How does a binder grip a helix whose face mixes glycines, which offer no side chain, with greasy and acidic residues? That is the problem at this site on a YCII-related protein from Alphaproteobacteria.

The target sequence: MHYALLIHEPEAESYPEGEASPSWHAILDAHGQYGMQMGEAGVFVGGAGLKSATTATTVRVTPSGRTVHDGPFAETREQLGGLYMIDVPDLDAAIDWAKRLPIARNGSIEIRPMLPPPPQG

The starting design, a 64-residue minibinder: MSDEELAARLFDEAFEEAKRRGLGAVEFFKILQEKVRETGSLDLYVFVLNNLKRIHDEFMRRRR

A model of the two together, with the target as the first chain:
């Protein structure tokens, strides 16, 4: 079963000095180790870290057309900072991995079942 | 030298050290990360982190 682990962090609270700070580097180091642990367990499908939400651009689709806005999808306390995709037997296993995911103390990990891959035939 | 070429050289150095010391993937990656950090290149550091699965798979392939 494939799950996405979506990492939401309050950037201003977690990284007050911004990217390249010691606290930001410490979290990135932990993610490297976490990724290798998932690889050793055979559950690692993929993942990526994202730059600050301040670098985001949003295209909105409305009944009247499409618009382009600087910034993330929404102004929220937490911003999407990255994701992992994992292949585990069930939700309980995905929760176990999410509990070990390196994240700032005020962040959250959203676990979302992924649509199944297309059948190979 | 491109980031990919430099990352590959640092991978090789970290791999040979890990092999010599009998280390697994997690400790190999710590060695790789230290070498990448020593370059002072944030772009290279982030590149490595966004290729974790590929790096893990290559480590396991070469350990065979």
């Amino acid at each position: 079963m494939h799950y996405a682990l979506l990492i939401h962090e309050p950037e201003a609270e977690s990284y007050p000095e911004g990217e390249a700070s010691p606290s930001w580097h410490a979290i990135l180091d932990a993610h490297g180790q976490y990724g290798m642990q998932m690889g050793e367990a055979g559950v690692f499908v993929g993942g990526a870290g994202l730059k600050s939400a301040t670098t985001a651009t949003t295209v909105r689709v409305t009944p009247s057309g499409r618009t382009v806005h600087d910034g993330p999808f929404a102004e929220t306390r937490e911003q999407l900072g990255g994701l992992y995709m994992i292949d585990v037997p069930d939700l309980d296993a995905a929760i176990d991995w999410a509990k070990r995911l390196p994240i700032a103390r005020n962040g959250s990990i959203e676990i979302r079942p992924m649509l199944p891959p297309p059948p190979q035939g | 030298m491109s980031d990919e070429e430099l990352a590959a050289r640092l991978f090789d150095e970290a791999f040979e050290e890990a092999k010599r010391r009998g280390l697994g993937a997690v400790e190999f990656f710590k060695i790789l990360q230290e070498k990448v950090r020593e370059t002072g290149s944030l772009d290279l550091y982030v590149f490595v982190l966004n290729n974790l699965k590929r790096i893990h798979d290559e480590f396991m392939r070469r350990r065979r």

Every structure and every effect on binding described here is computed, not measured. Each round makes replacements in the binder and is compared with the baseline, the best design so far.

## Round 1: position 52

What does Leu52His do? The variant is predicted to bind far more weakly. Leucine rests against the target's Gly32, Met36 and Phe44, whereas the histidine variant cannot be placed reliably. A polar ring probably suits this greasy patch poorly.

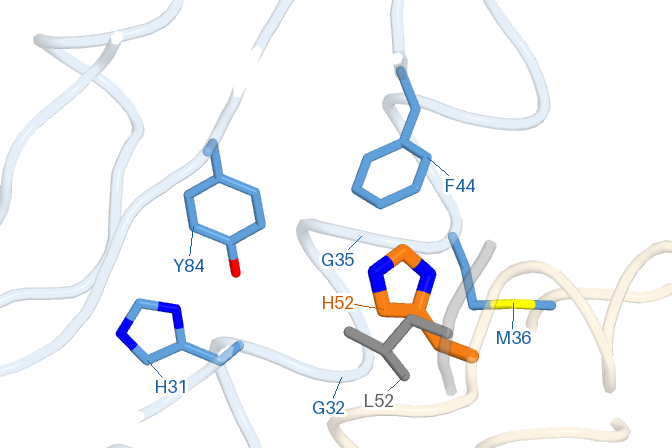
Leu52His near target Gly32, Met36 and Phe44, with the old side chain gray, the new one orange and target residues blue. The close-ups each come from a single predicted structure, whose polar contacts are dashed; the discussion ignores those that don't recur across predictions.

## Round 2: position 52

And Leu52Phe? A weaker binder is expected. With no trustworthy pose, we can only infer that the rigid ring, though hydrophobic, fits leucine's space badly.

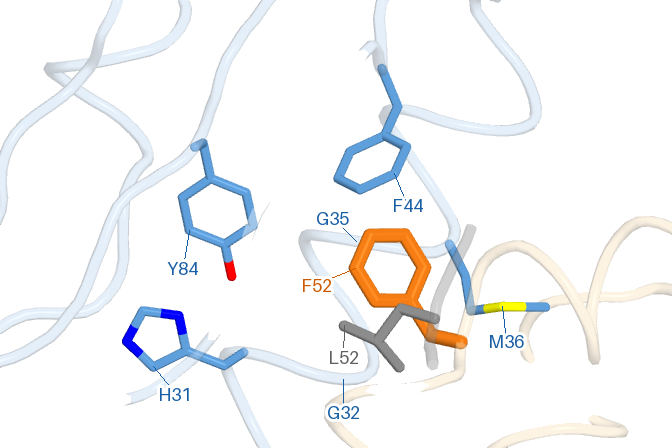
Leu52Phe near target Gly32, Met36 and Phe44.

## Round 3: position 42

How does Leu42Val fare? Predicted binding is about the same. Both side chains touch the target's Trp24, so the extra carbon seems dispensable. The starting design remains the baseline.

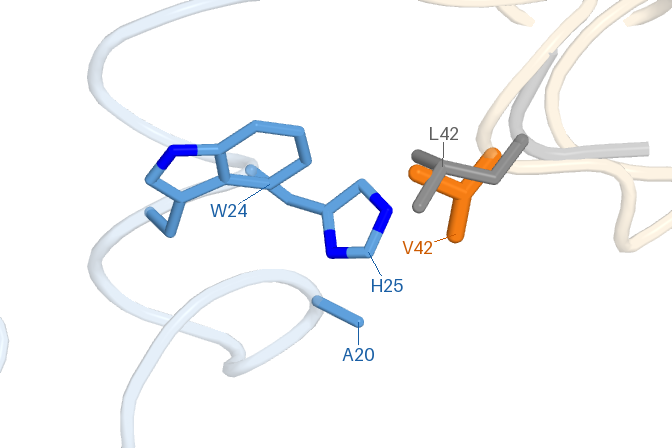
Leu42Val beside target Trp24 and His25.

## Round 4: position 56

What follows from His56Glu? This design is predicted to bind more weakly. Histidine lies against the target's Met36 and Gly39 and hydrogen-bonds to the backbone of Gly39 and Glu40. The variant's pose is uncertain, but glutamate cannot donate such bonds and may be repelled by Glu40.

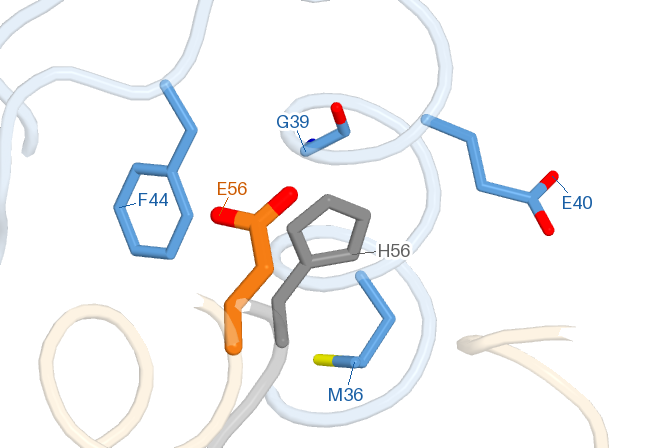
His56Glu near target Met36, Gly39 and Glu40.

## Round 5: positions 42 and 45

What if Leu42Val comes with Tyr45Lys? The pair is predicted to bind more tightly and becomes the baseline. Tyrosine hydrogen-bonds to the target's Asp29; lysine makes a salt bridge there, keeps the contact with target Leu28 and adds a hydrogen bond to target His25. Binder Val42 touches the target's Trp24 and His25, and binder Val46 reaches Trp24. Since valine alone changes little, lysine's complementary charge is the likelier cause.

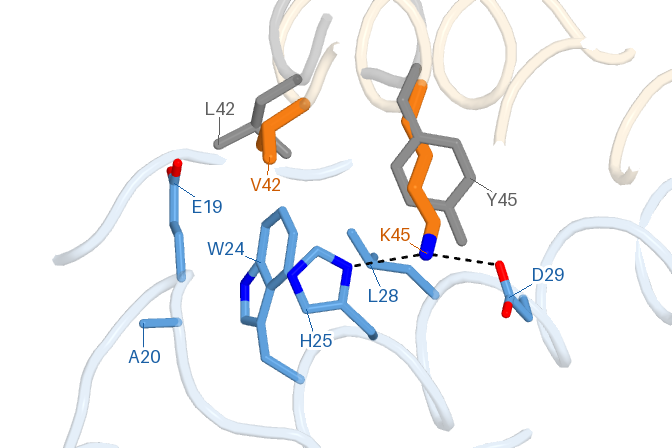
Tyr45Lys and Leu42Val along target Trp24, His25, Leu28 and Asp29.

## Round 6: positions 28, 49 and 50

What do Phe28Trp, Leu49His and Asn50Ala do together? The result is expected to be a much stronger binder, and all three carry forward. The larger tryptophan settles against the target's Met36, which phenylalanine only grazes. Histidine keeps leucine's contact with target Leu28, while alanine gives up a hydrogen bond to the backbone of target Gly49. Better cover for the methionine is plausible, but the three effects are not separated.

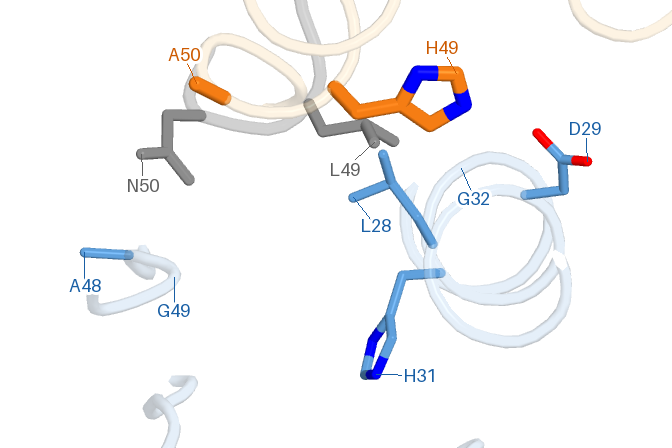
Leu49His and Asn50Ala near target Leu28 and Gly49.

## Round 7: position 53

Where does Lys53Phe lead? It is predicted to bind more weakly. Lysine lies along the target's Phe44 and Val45; phenylalanine keeps Phe44 but trades Val45 for target Gly35 and Tyr84. Binder Leu52 loses its own contact with Phe44, suggesting that the ring disturbs its neighbor.

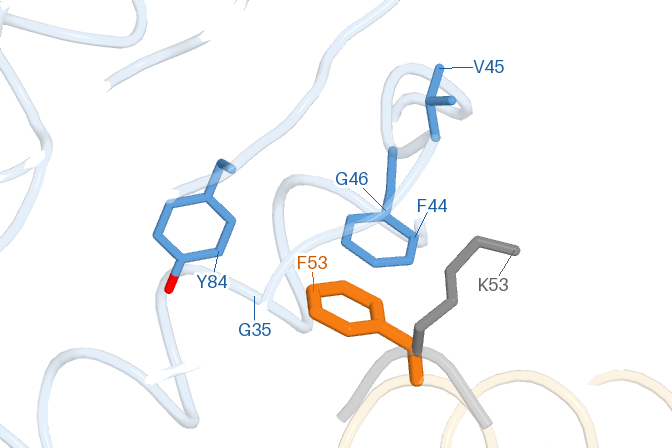
Lys53Phe among target Gly35, Phe44, Val45 and Tyr84.

## Round 8: position 29

What does the added hydroxyl of Phe29Tyr do? A far weaker binder is expected. The ring still meets the target's Gly32 and Met36 and adds target Gln33, so the contacts do not explain the drop. Burying the hydroxyl may be costly.

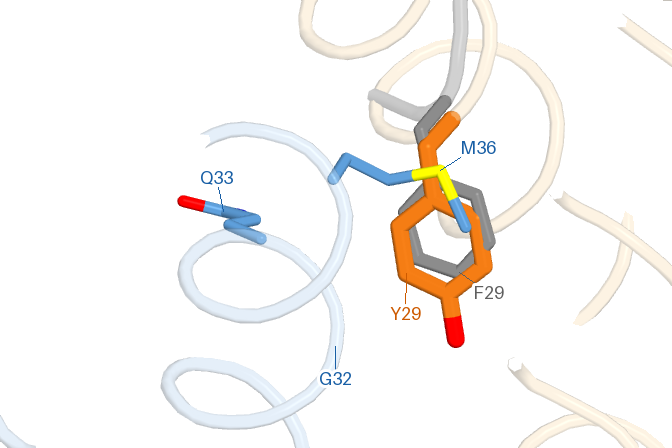
Phe29Tyr against target Gly32, Gln33 and Met36.

## Round 9: positions 52 and 63

How about Leu52Met with Arg63Asn? The variant is predicted to bind much more weakly. Methionine keeps the target's Gly32 and Met36 but exchanges Phe44 for Gly35, and asparagine loses arginine's faint touch on target Glu40. Losing Phe44 may matter, though either replacement could be responsible.

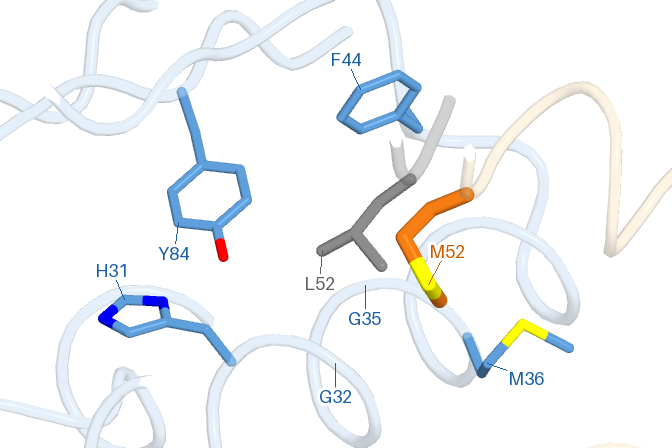
Leu52Met near target Gly35, Met36 and Phe44.

## Round 10: positions 29, 30 and 59

What happens when Phe29Tyr joins Lys30Phe and Phe59Leu? The prediction is a far weaker binder. The original residues touch the target's Gly32, Gln33, Met36 and, marginally, Glu40; the variant has no dependable pose. Tyrosine may suffice to explain this, given round 8.

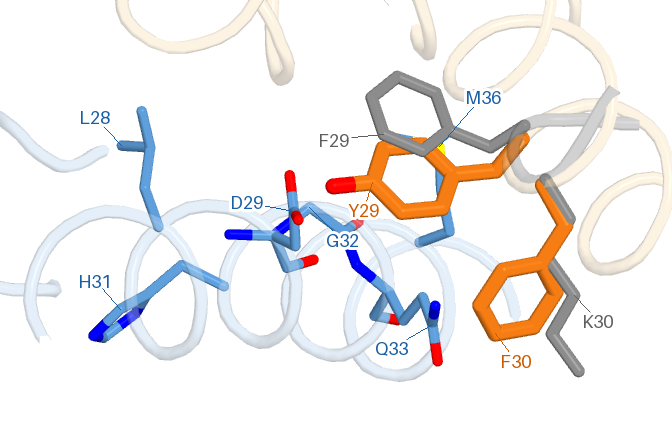
Phe29Tyr and Lys30Phe, laid onto the baseline's pose, near target Gly32, Gln33 and Met36.

## Round 11: positions 25, 45 and 49

What of Ala25Thr, Lys45Met and His49Met? Together they are predicted to bind far more weakly. Threonine adds contact with the target's Met36, and binder Met49 with target His31 and Gly32. But binder Met45 cannot keep the salt bridge to target Asp29 or the hydrogen bond to His25, and binder Trp28 leaves Met36. These losses may outweigh the new packing.

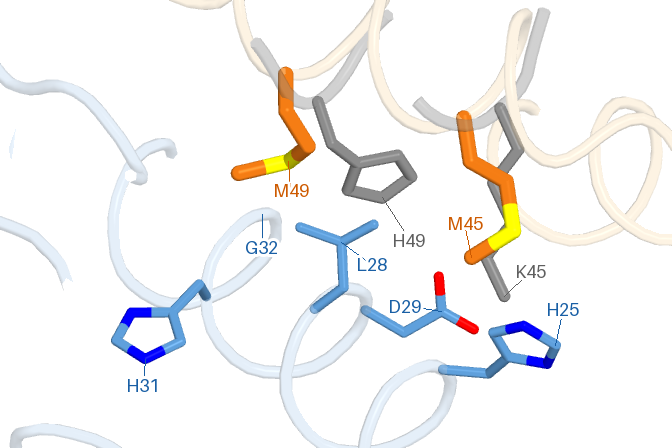
Lys45Met and His49Met near target His25, Leu28 and Asp29.

## Round 12: position 50

What comes of Ala50Asn, a return to the starting residue? It is expected to be a stronger binder and becomes the baseline. Alanine has no lasting contact, whereas asparagine's amide restores the hydrogen bond to the backbone of target Gly49. Binder His56 also gains hydrogen bonds to target Glu40. Round 6's gain therefore probably comes from its other replacements.

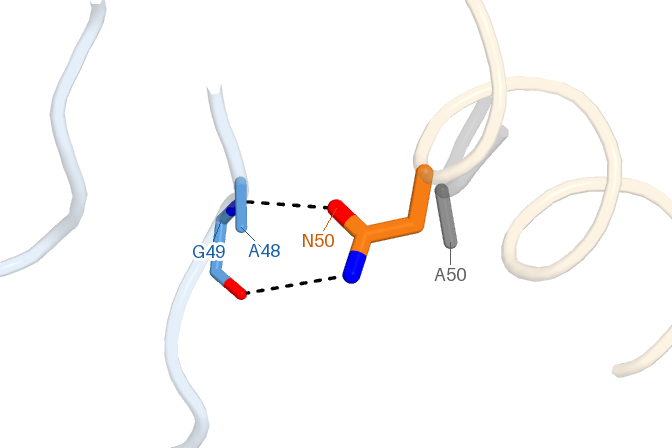
Ala50Asn beside target Ala48 and Gly49.

## Round 13: position 53

How does Lys53Tyr compare? This variant is predicted to bind far more weakly. Tyrosine keeps the target's Phe44 but loses Val45, and binder Leu52 parts from target Met36 and Phe44. Again, a ring here seems to unsettle the leucine.

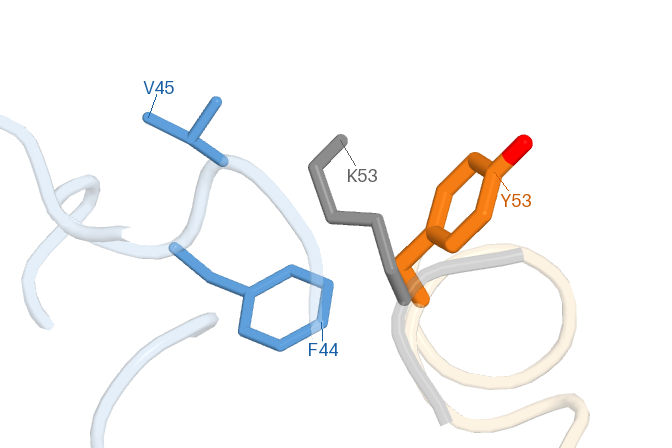
Lys53Tyr beside target Phe44 and Val45.

## Round 14: positions 50 and 52

What would you expect from Asn50Thr with Leu52Ile? A weaker binder is predicted. Isoleucine retains leucine's partners and adds the target's Gly35, while threonine loses the bond to target Gly49. Threonine may be too short, although isoleucine's different branching could also contribute.

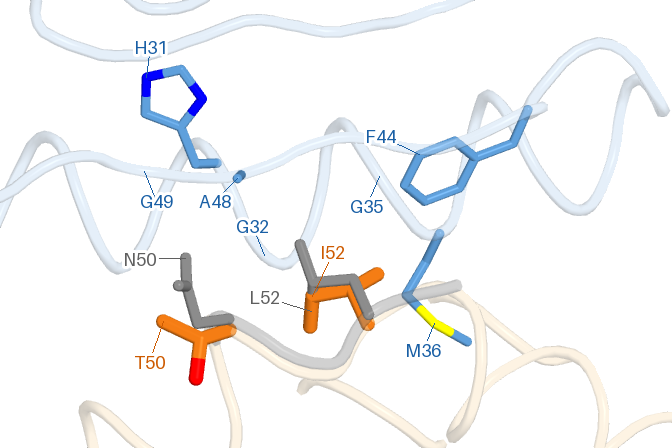
Leu52Ile and Asn50Thr near target Met36, Phe44 and Gly49.

## Round 15: position 50

And Asn50Leu? It is predicted to bind much more weakly. Leucine is similar in size but has no amide, and merely brushes the target's Gly49. Although hydrogen bonds also shift around target Glu40, the lost bond to Gly49 is the simplest explanation.

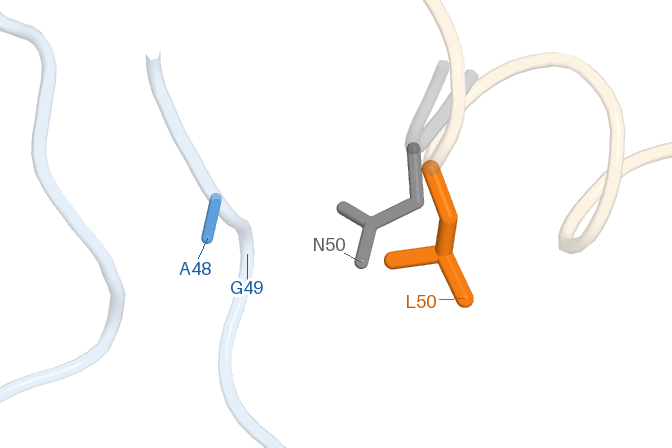
Asn50Leu beside target Ala48 and Gly49.

## Round 16: positions 53 and 60

What do Lys53Val and Met60Thr bring? The design is expected to be a weaker binder. Valine touches the target's Phe44 but misses Val45, and binder Trp28 loses target Met36. Binder position 60 only skims target Glu40 either way, so valine's shorter reach is the likelier cause.

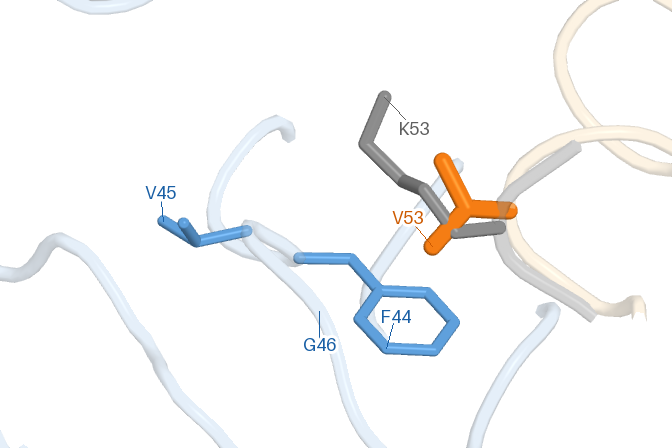
Lys53Val beside target Phe44 and Val45.

## Round 17: positions 47, 49 and 56

How do Phe47Ile, His49Leu and His56Tyr fare? The variant is predicted to bind far more weakly. Binder position 47 has no stable target contact in either form, and position 49 keeps target Leu28. Tyrosine hydrogen-bonds to the backbone of target Gly39 but loses histidine's bonds to Glu40. That exchange may be costly, though no replacement is isolated.

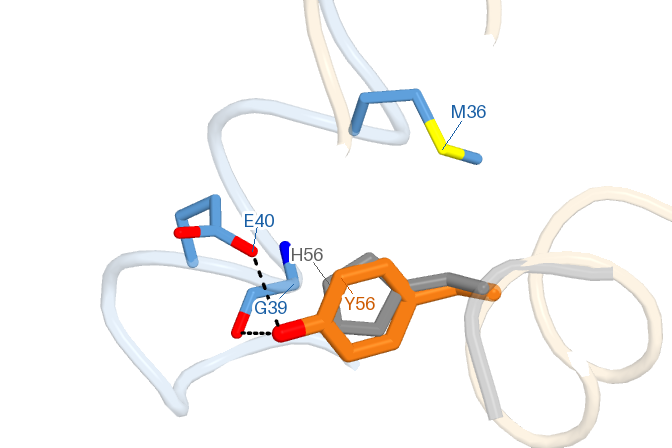
His56Tyr near target Met36, Gly39 and Glu40.

## What the target wants

The best design comes from round 12. It carries Phe28Trp, Leu42Val, Tyr45Lys and Leu49His, and is predicted to bind far more tightly than the start.

Its sequence: MSDEELAARLFDEAFEEAKRRGLGAVEWFKILQEKVRETGSVDLKVFVHNNLKRIHDEFMRRRR

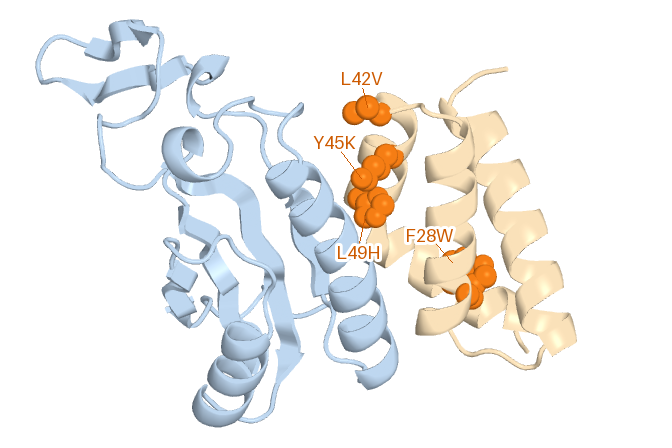
The final complex, with the target pale blue, the binder pale orange and side chains that differ from the start as orange spheres.

So what do the predictions favor? At the center, they favor hydrophobic cover for the target's Gly32, Met36 and Phe44, supplied by binder Phe29 and Leu52. Binder Trp28 on target Met36 and His49 on target Leu28 are favored as a pair, with their shares unresolved.

Around that center, they favor matched polar partners: binder Lys45 for target Asp29 and His25, binder Asn50 for the backbone of target Gly49, and binder His56 for target Glu40. Binder position 53 does best with lysine's long, flexible chain along target Phe44 and Val45, while position 42 accepts leucine or valine.

In the binder, the predictions argue against rings at 52 or 53, a hydroxyl on the ring at 29, an acid at 56, and giving up the amide at 50.